Tuning a nanobody against ribosomal protein bL21

The starting design was a nanobody modelled against bacterial large ribosomal subunit protein bL21, lying mainly on the target's strands. All structures and binding effects here were inferred by computation, not observed.

Target: MYAVVDIKGFQYKCEAGKSLVIPRVAEAEVGDKIVFENVLLISENGAAQVGQPTVKGAKVETTVIAHGKGDKVIHYRKYRRKGFQKKKGHRQPFTEVEVTAITK

Starting binder: QVQLVESGGGLVRTGGSLRLSCAASGSLSSFYRYKWYRQAPGLQREWIATIYSDRPITYASSVEGRFTGSRENEETVYLYLNNLEPEDTAVYYCEVFDYANDETYWGQGTQVTVSS

Numbering is sequential along each chain. In the binder's CDR2, T50, Y52 and T58 hydrogen-bonded to target E98. Binder Y52, R55 and P56 packed against target I65, with R55 also forming a salt bridge to E96 and P56 touching V30. Binder K35, in CDR1, hydrogen-bonded to the target's G17 backbone. From the framework, W47 rested on target A16, G17 and T100, S61 hydrogen-bonded to E61 and T100, and E64 paired with K33. Each variant was made from the best design so far, the baseline, and every swap was in the binder.

The R55L, P56V, T58G variant, all in CDR2, was predicted to reduce affinity sharply. It could not be placed reliably on the target. The swaps removed the charge facing target E96, the ring against V30 and I65, and a hydroxyl serving E98, so no single loss could be blamed.

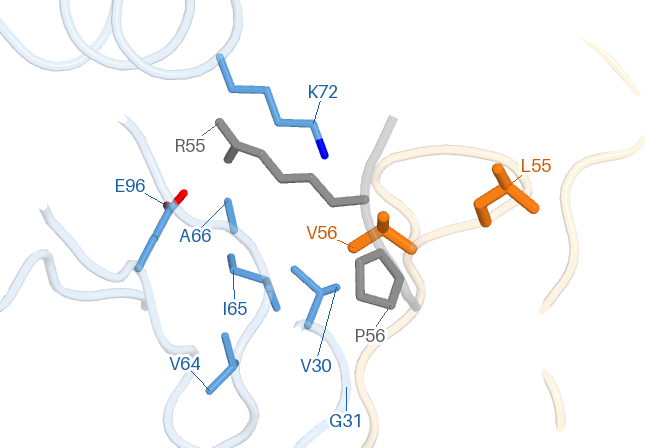
R55L and P56V, overlaid on the baseline pose near target V30, I65 and E96, with old side chains gray, new ones orange and target residues blue. These views use one predicted model apiece and draw its polar contacts as dashes; the text counts only contacts that most of the models share.

T50S was predicted to be on par with the baseline, which stayed unchanged. Serine lacks threonine's methyl but keeps its hydroxyl, and the hydrogen bond to target E98 survived.

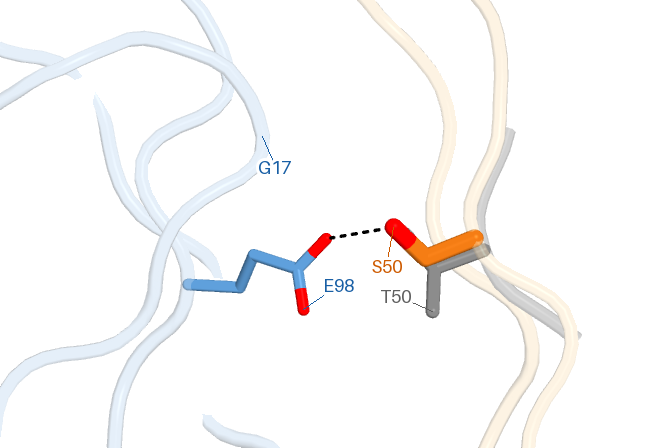
T50S beside target G17 and E98.

The T50I variant was expected to show much weaker binding than the baseline. No dependable pose emerged. Isoleucine cannot hydrogen-bond to target E98, and its greasy bulk probably suited the neighboring carboxylate poorly.

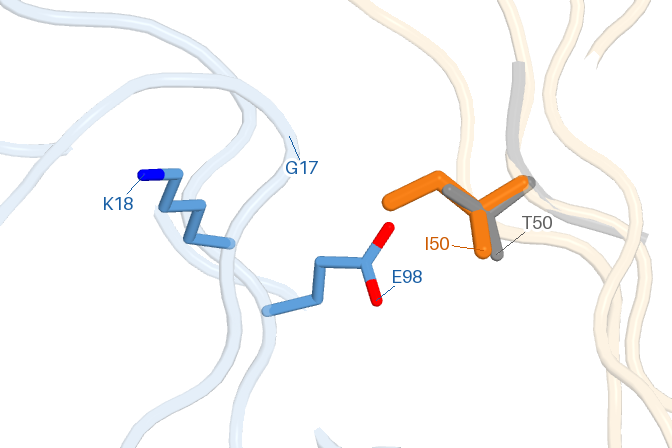
T50I overlaid on the baseline pose near target G17, K18 and E98.

For L28I and Y32K in CDR1 with D102A in CDR3, predicted binding strength seemed far lower. None of these positions had held a steady target contact, so the contacts did not explain why the variant's placement became uncertain.

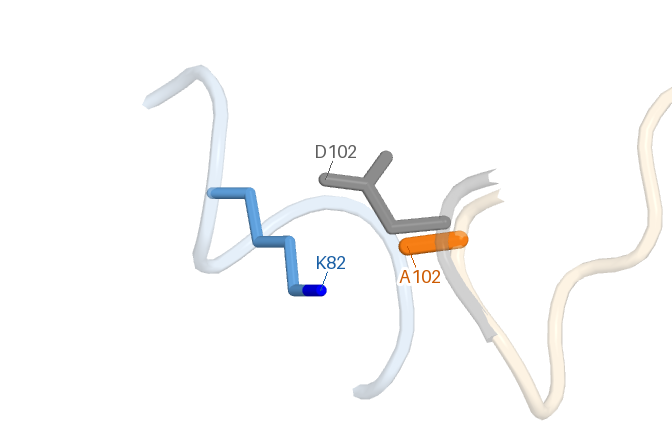
D102A overlaid on the baseline pose near target K82.

Combining F31L in CDR1, R55E and Y99F in CDR3 was computed to be strongly affinity-reducing. No trustworthy pose was found. Binder F31 had made no steady contact, and Y99 had only grazed target Y79. R55E put a negative charge opposite target E96, a plausible cause, though not one tested alone.

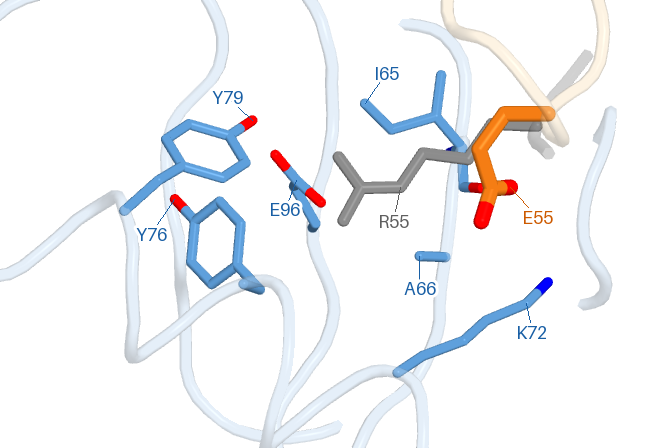
R55E overlaid on the baseline pose near target I65, A66 and E96.

T50K with Y52R and R55L was predicted to make a far poorer binder. Its position on the target was unresolved. Positive charges might seem suited to target E98, but these long side chains replaced two hydroxyls already bonded to it, while leucine gave up the salt bridge to E96.

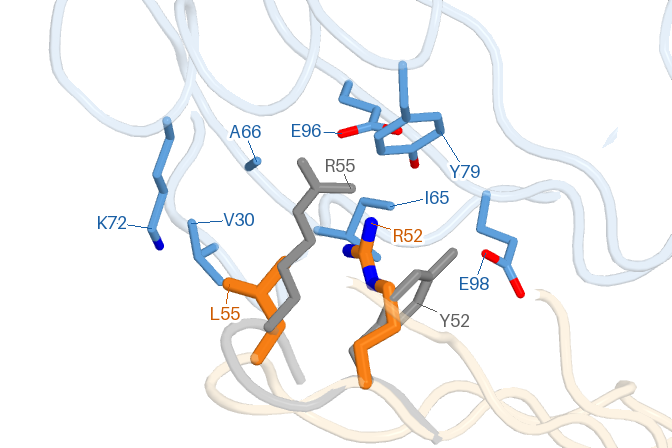
Y52R and R55L overlaid on the baseline pose near target I65, E96 and E98.

The S29G, Y32K, I57P variant was predicted to show weaker binding than the baseline. It lacked a reliable pose, although none of the original residues had steadily touched the target. Proline between binder P56 and T58 might have distorted CDR2, but the contacts offered no explanation.

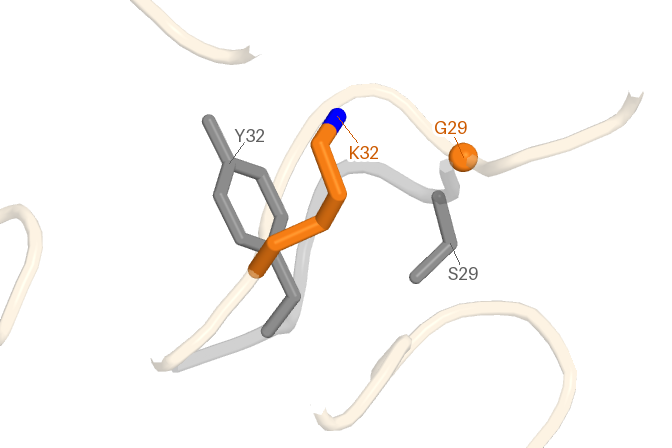
S29G and Y32K overlaid on the baseline pose, with no target residue close enough to draw.

With T50S, Y59T in CDR2 and T104S in CDR3, predicted binding strength seemed higher, and this variant became the baseline. Binder S50 kept the bond to target E98, T59 only brushed T100 as tyrosine had, and position 104 still made no steady contact. Binder S61 gained packing against target T100, suggesting a closer fit. T50S alone had been neutral, so the other swaps or the combination presumably mattered.

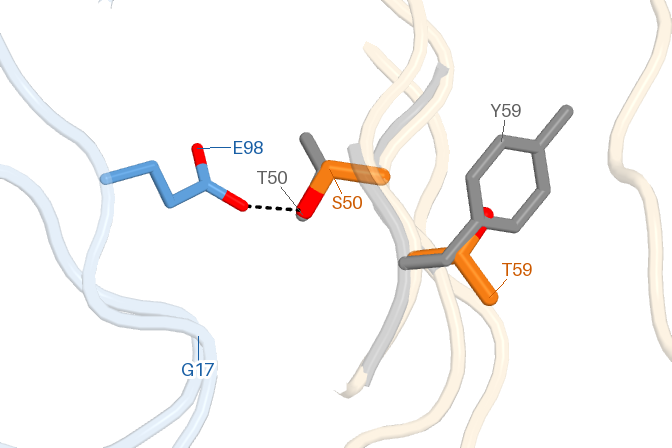
T50S and Y59T with target G17 and E98.

The K35R, P56T, T58N variant was predicted to lower affinity greatly. It found no convincing pose. Arginine and asparagine can still donate hydrogen bonds, but their different shapes may have fitted target G17 and E98 poorly. Threonine also lacked the proline ring that had met V30 and I65.

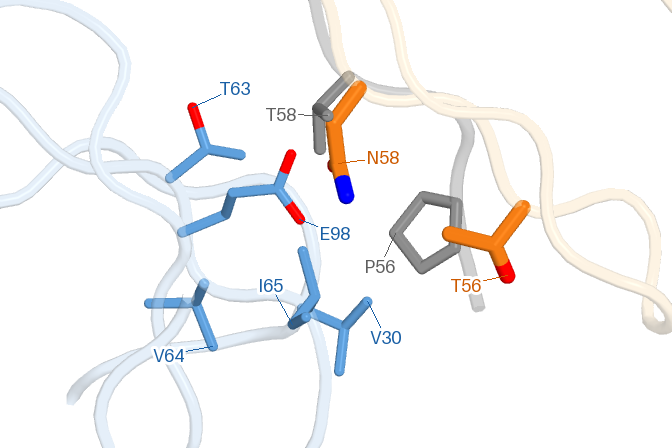
T58N and P56T overlaid on the baseline pose near target V30, I65 and E98.

Y32D was predicted to make a better binder and was carried forward into the baseline. Neither tyrosine nor aspartate at this CDR1 position touched the target steadily. An effect on loop shape or overall charge was possible, but the contacts did not account for the gain.

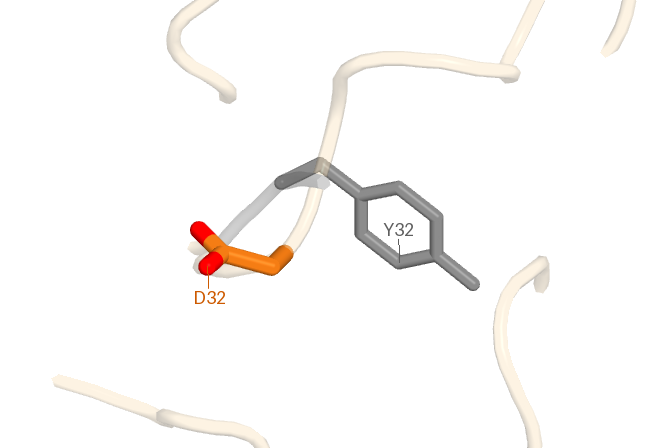
Y32D, with no target residue close enough to draw.

The S50T, R55E, T58N variant was expected to show far weaker binding. Its pose was uncertain. Glutamate again replaced the positive partner of target E96, and asparagine replaced a threonine that by now packed on both T63 and E98 while hydrogen-bonding to the latter. Any of the three swaps could have contributed.

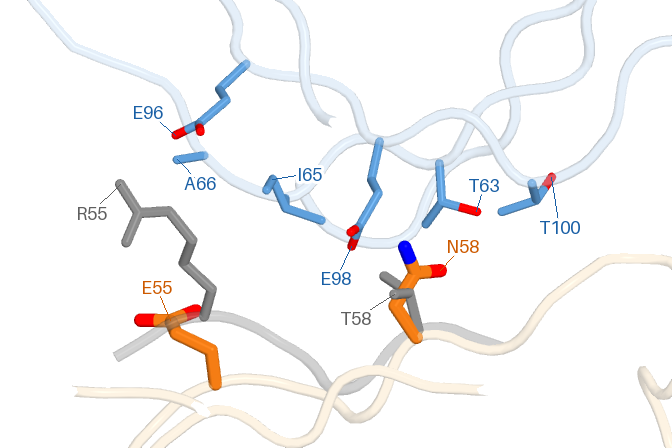
T58N and R55E overlaid on the baseline pose near target T63, E96 and E98.

For S50T alone, predicted binding strength seemed far lower. The bond to target E98 remained, but packing was lost between binder Y52 and target E98, P56 and I65, and S61 and T100. Serine and threonine had been interchangeable in the starting design, so the extra methyl apparently mattered only after the other swaps, perhaps because the binder now sat differently.

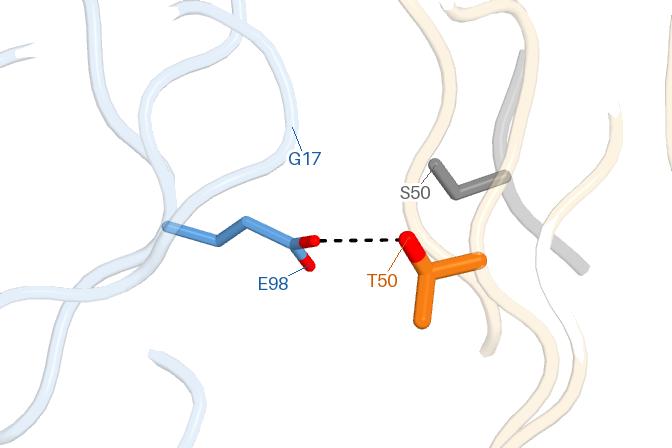
S50T beside target G17 and E98.

Together, S29G, S50T and T59Y were computed to reduce affinity. Position 29 stayed out of steady contact, T50 bonded to target E98, and Y59 grazed T100. Binder S61 lost its packing on T100 and a hydrogen bond to that residue's backbone. The drop was smaller than with S50T alone, again suggesting that threonine's cost depended on the surrounding sequence.

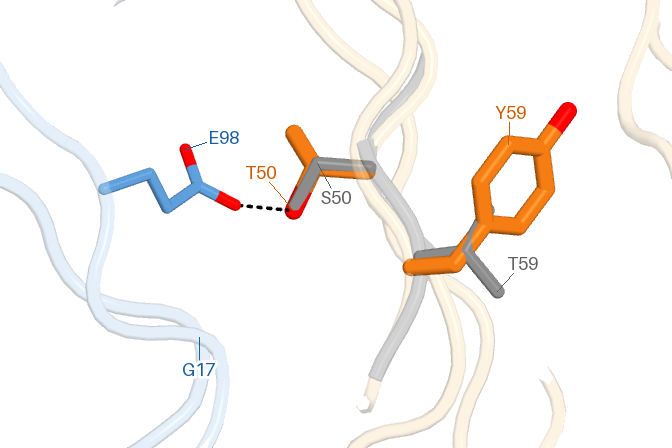
S50T and T59Y with target G17 and E98.

P56I was predicted to give a much poorer binder. The pose shifted, and isoleucine met target K8 and F36 instead of V30 and I65. Binder R55 lost both I65 and E96, and a hydrogen bond from framework Q44 to target N45 disappeared. Hydrophobicity alone was evidently insufficient, and proline's compact, rigid ring probably held CDR2 in register.

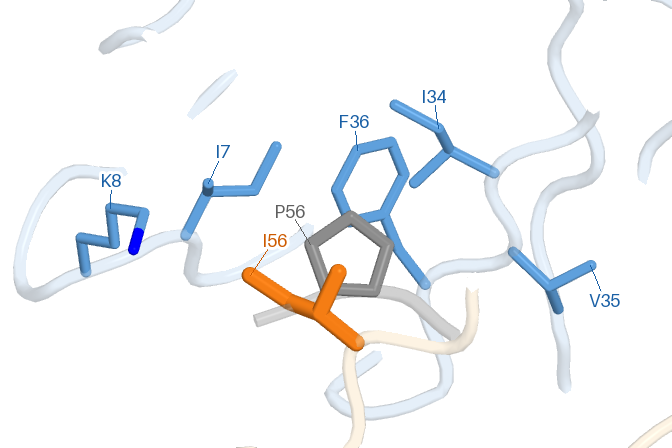
P56I near target K8 and F36, with the baseline binder overlaid on the variant's pose.

The K35L variant was expected to show much weaker binding. It could not be positioned with confidence. Leucine has no group to replace lysine's hydrogen bond to the target's G17 backbone, which suggested that this long, polar side chain served as an anchor.

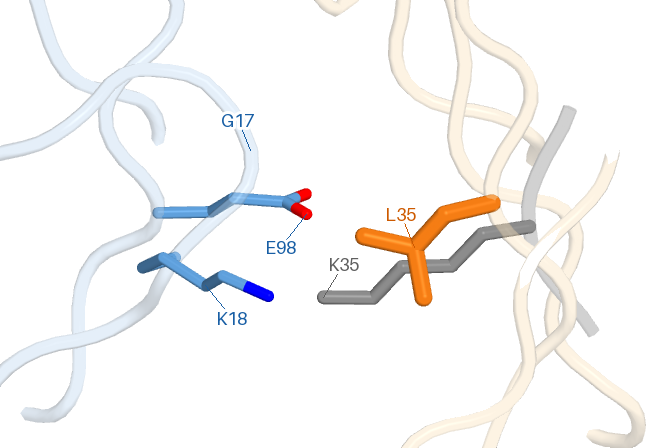
K35L near target G17, K18 and E98.

With R55V, predicted binding strength seemed far lower. Valine still packed on target I65 but could not form the salt bridge to E96. The pose shifted, binder P56 left I65, and S61 lost its bond to target E61 and its packing on T100. Arginine's charge and reach therefore seemed to steady more than its immediate surroundings.

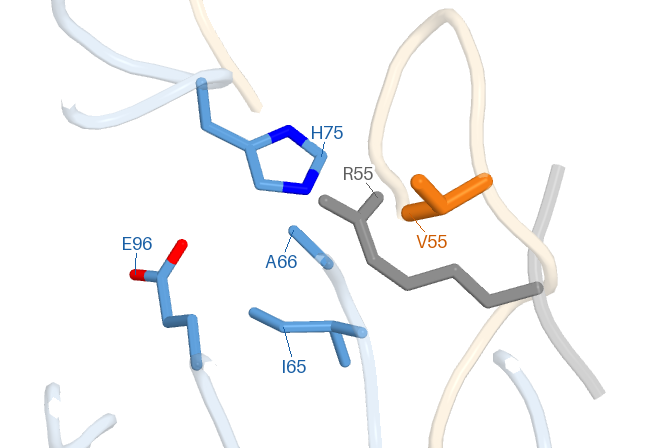
R55V near target I65, A66 and E96.

The best design carried Y32D, T50S, Y59T and T104S. It was predicted to bind far better than the start, with moderate confidence in its modelled interface.

Final binder: QVQLVESGGGLVRTGGSLRLSCAASGSLSSFDRYKWYRQAPGLQREWIASIYSDRPITTASSVEGRFTGSRENEETVYLYLNNLEPEDTAVYYCEVFDYANDESYWGQGTQVTVSS

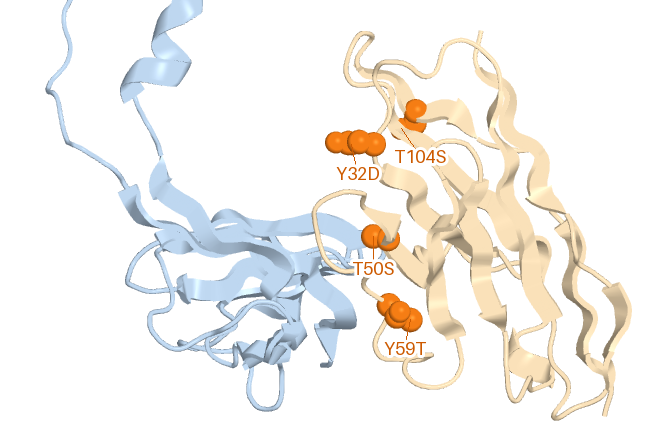
The final complex, with the target pale blue, the binder pale orange and side chains differing from the start as orange spheres.

The predictions favored a binder that met target E98 with hydroxyls from S50, Y52 and T58, with serine preferred at 50 in the improved design. They favored a long, positive R55 reaching across target I65 to E96, proline at 56 against V30 and I65, and lysine at 35 for the G17 backbone. Framework W47, S61, E64 and Q44 supplied further contacts but were never varied. Aspartate was preferred to tyrosine at binder position 32, for reasons the contacts did not reveal. The swaps to avoid were hydrophobic replacements at 35, 50 and 55, and isoleucine at 56. Every variant that altered R55 or P56 was predicted to bind far worse, and even positions without steady contacts were not always safe to change.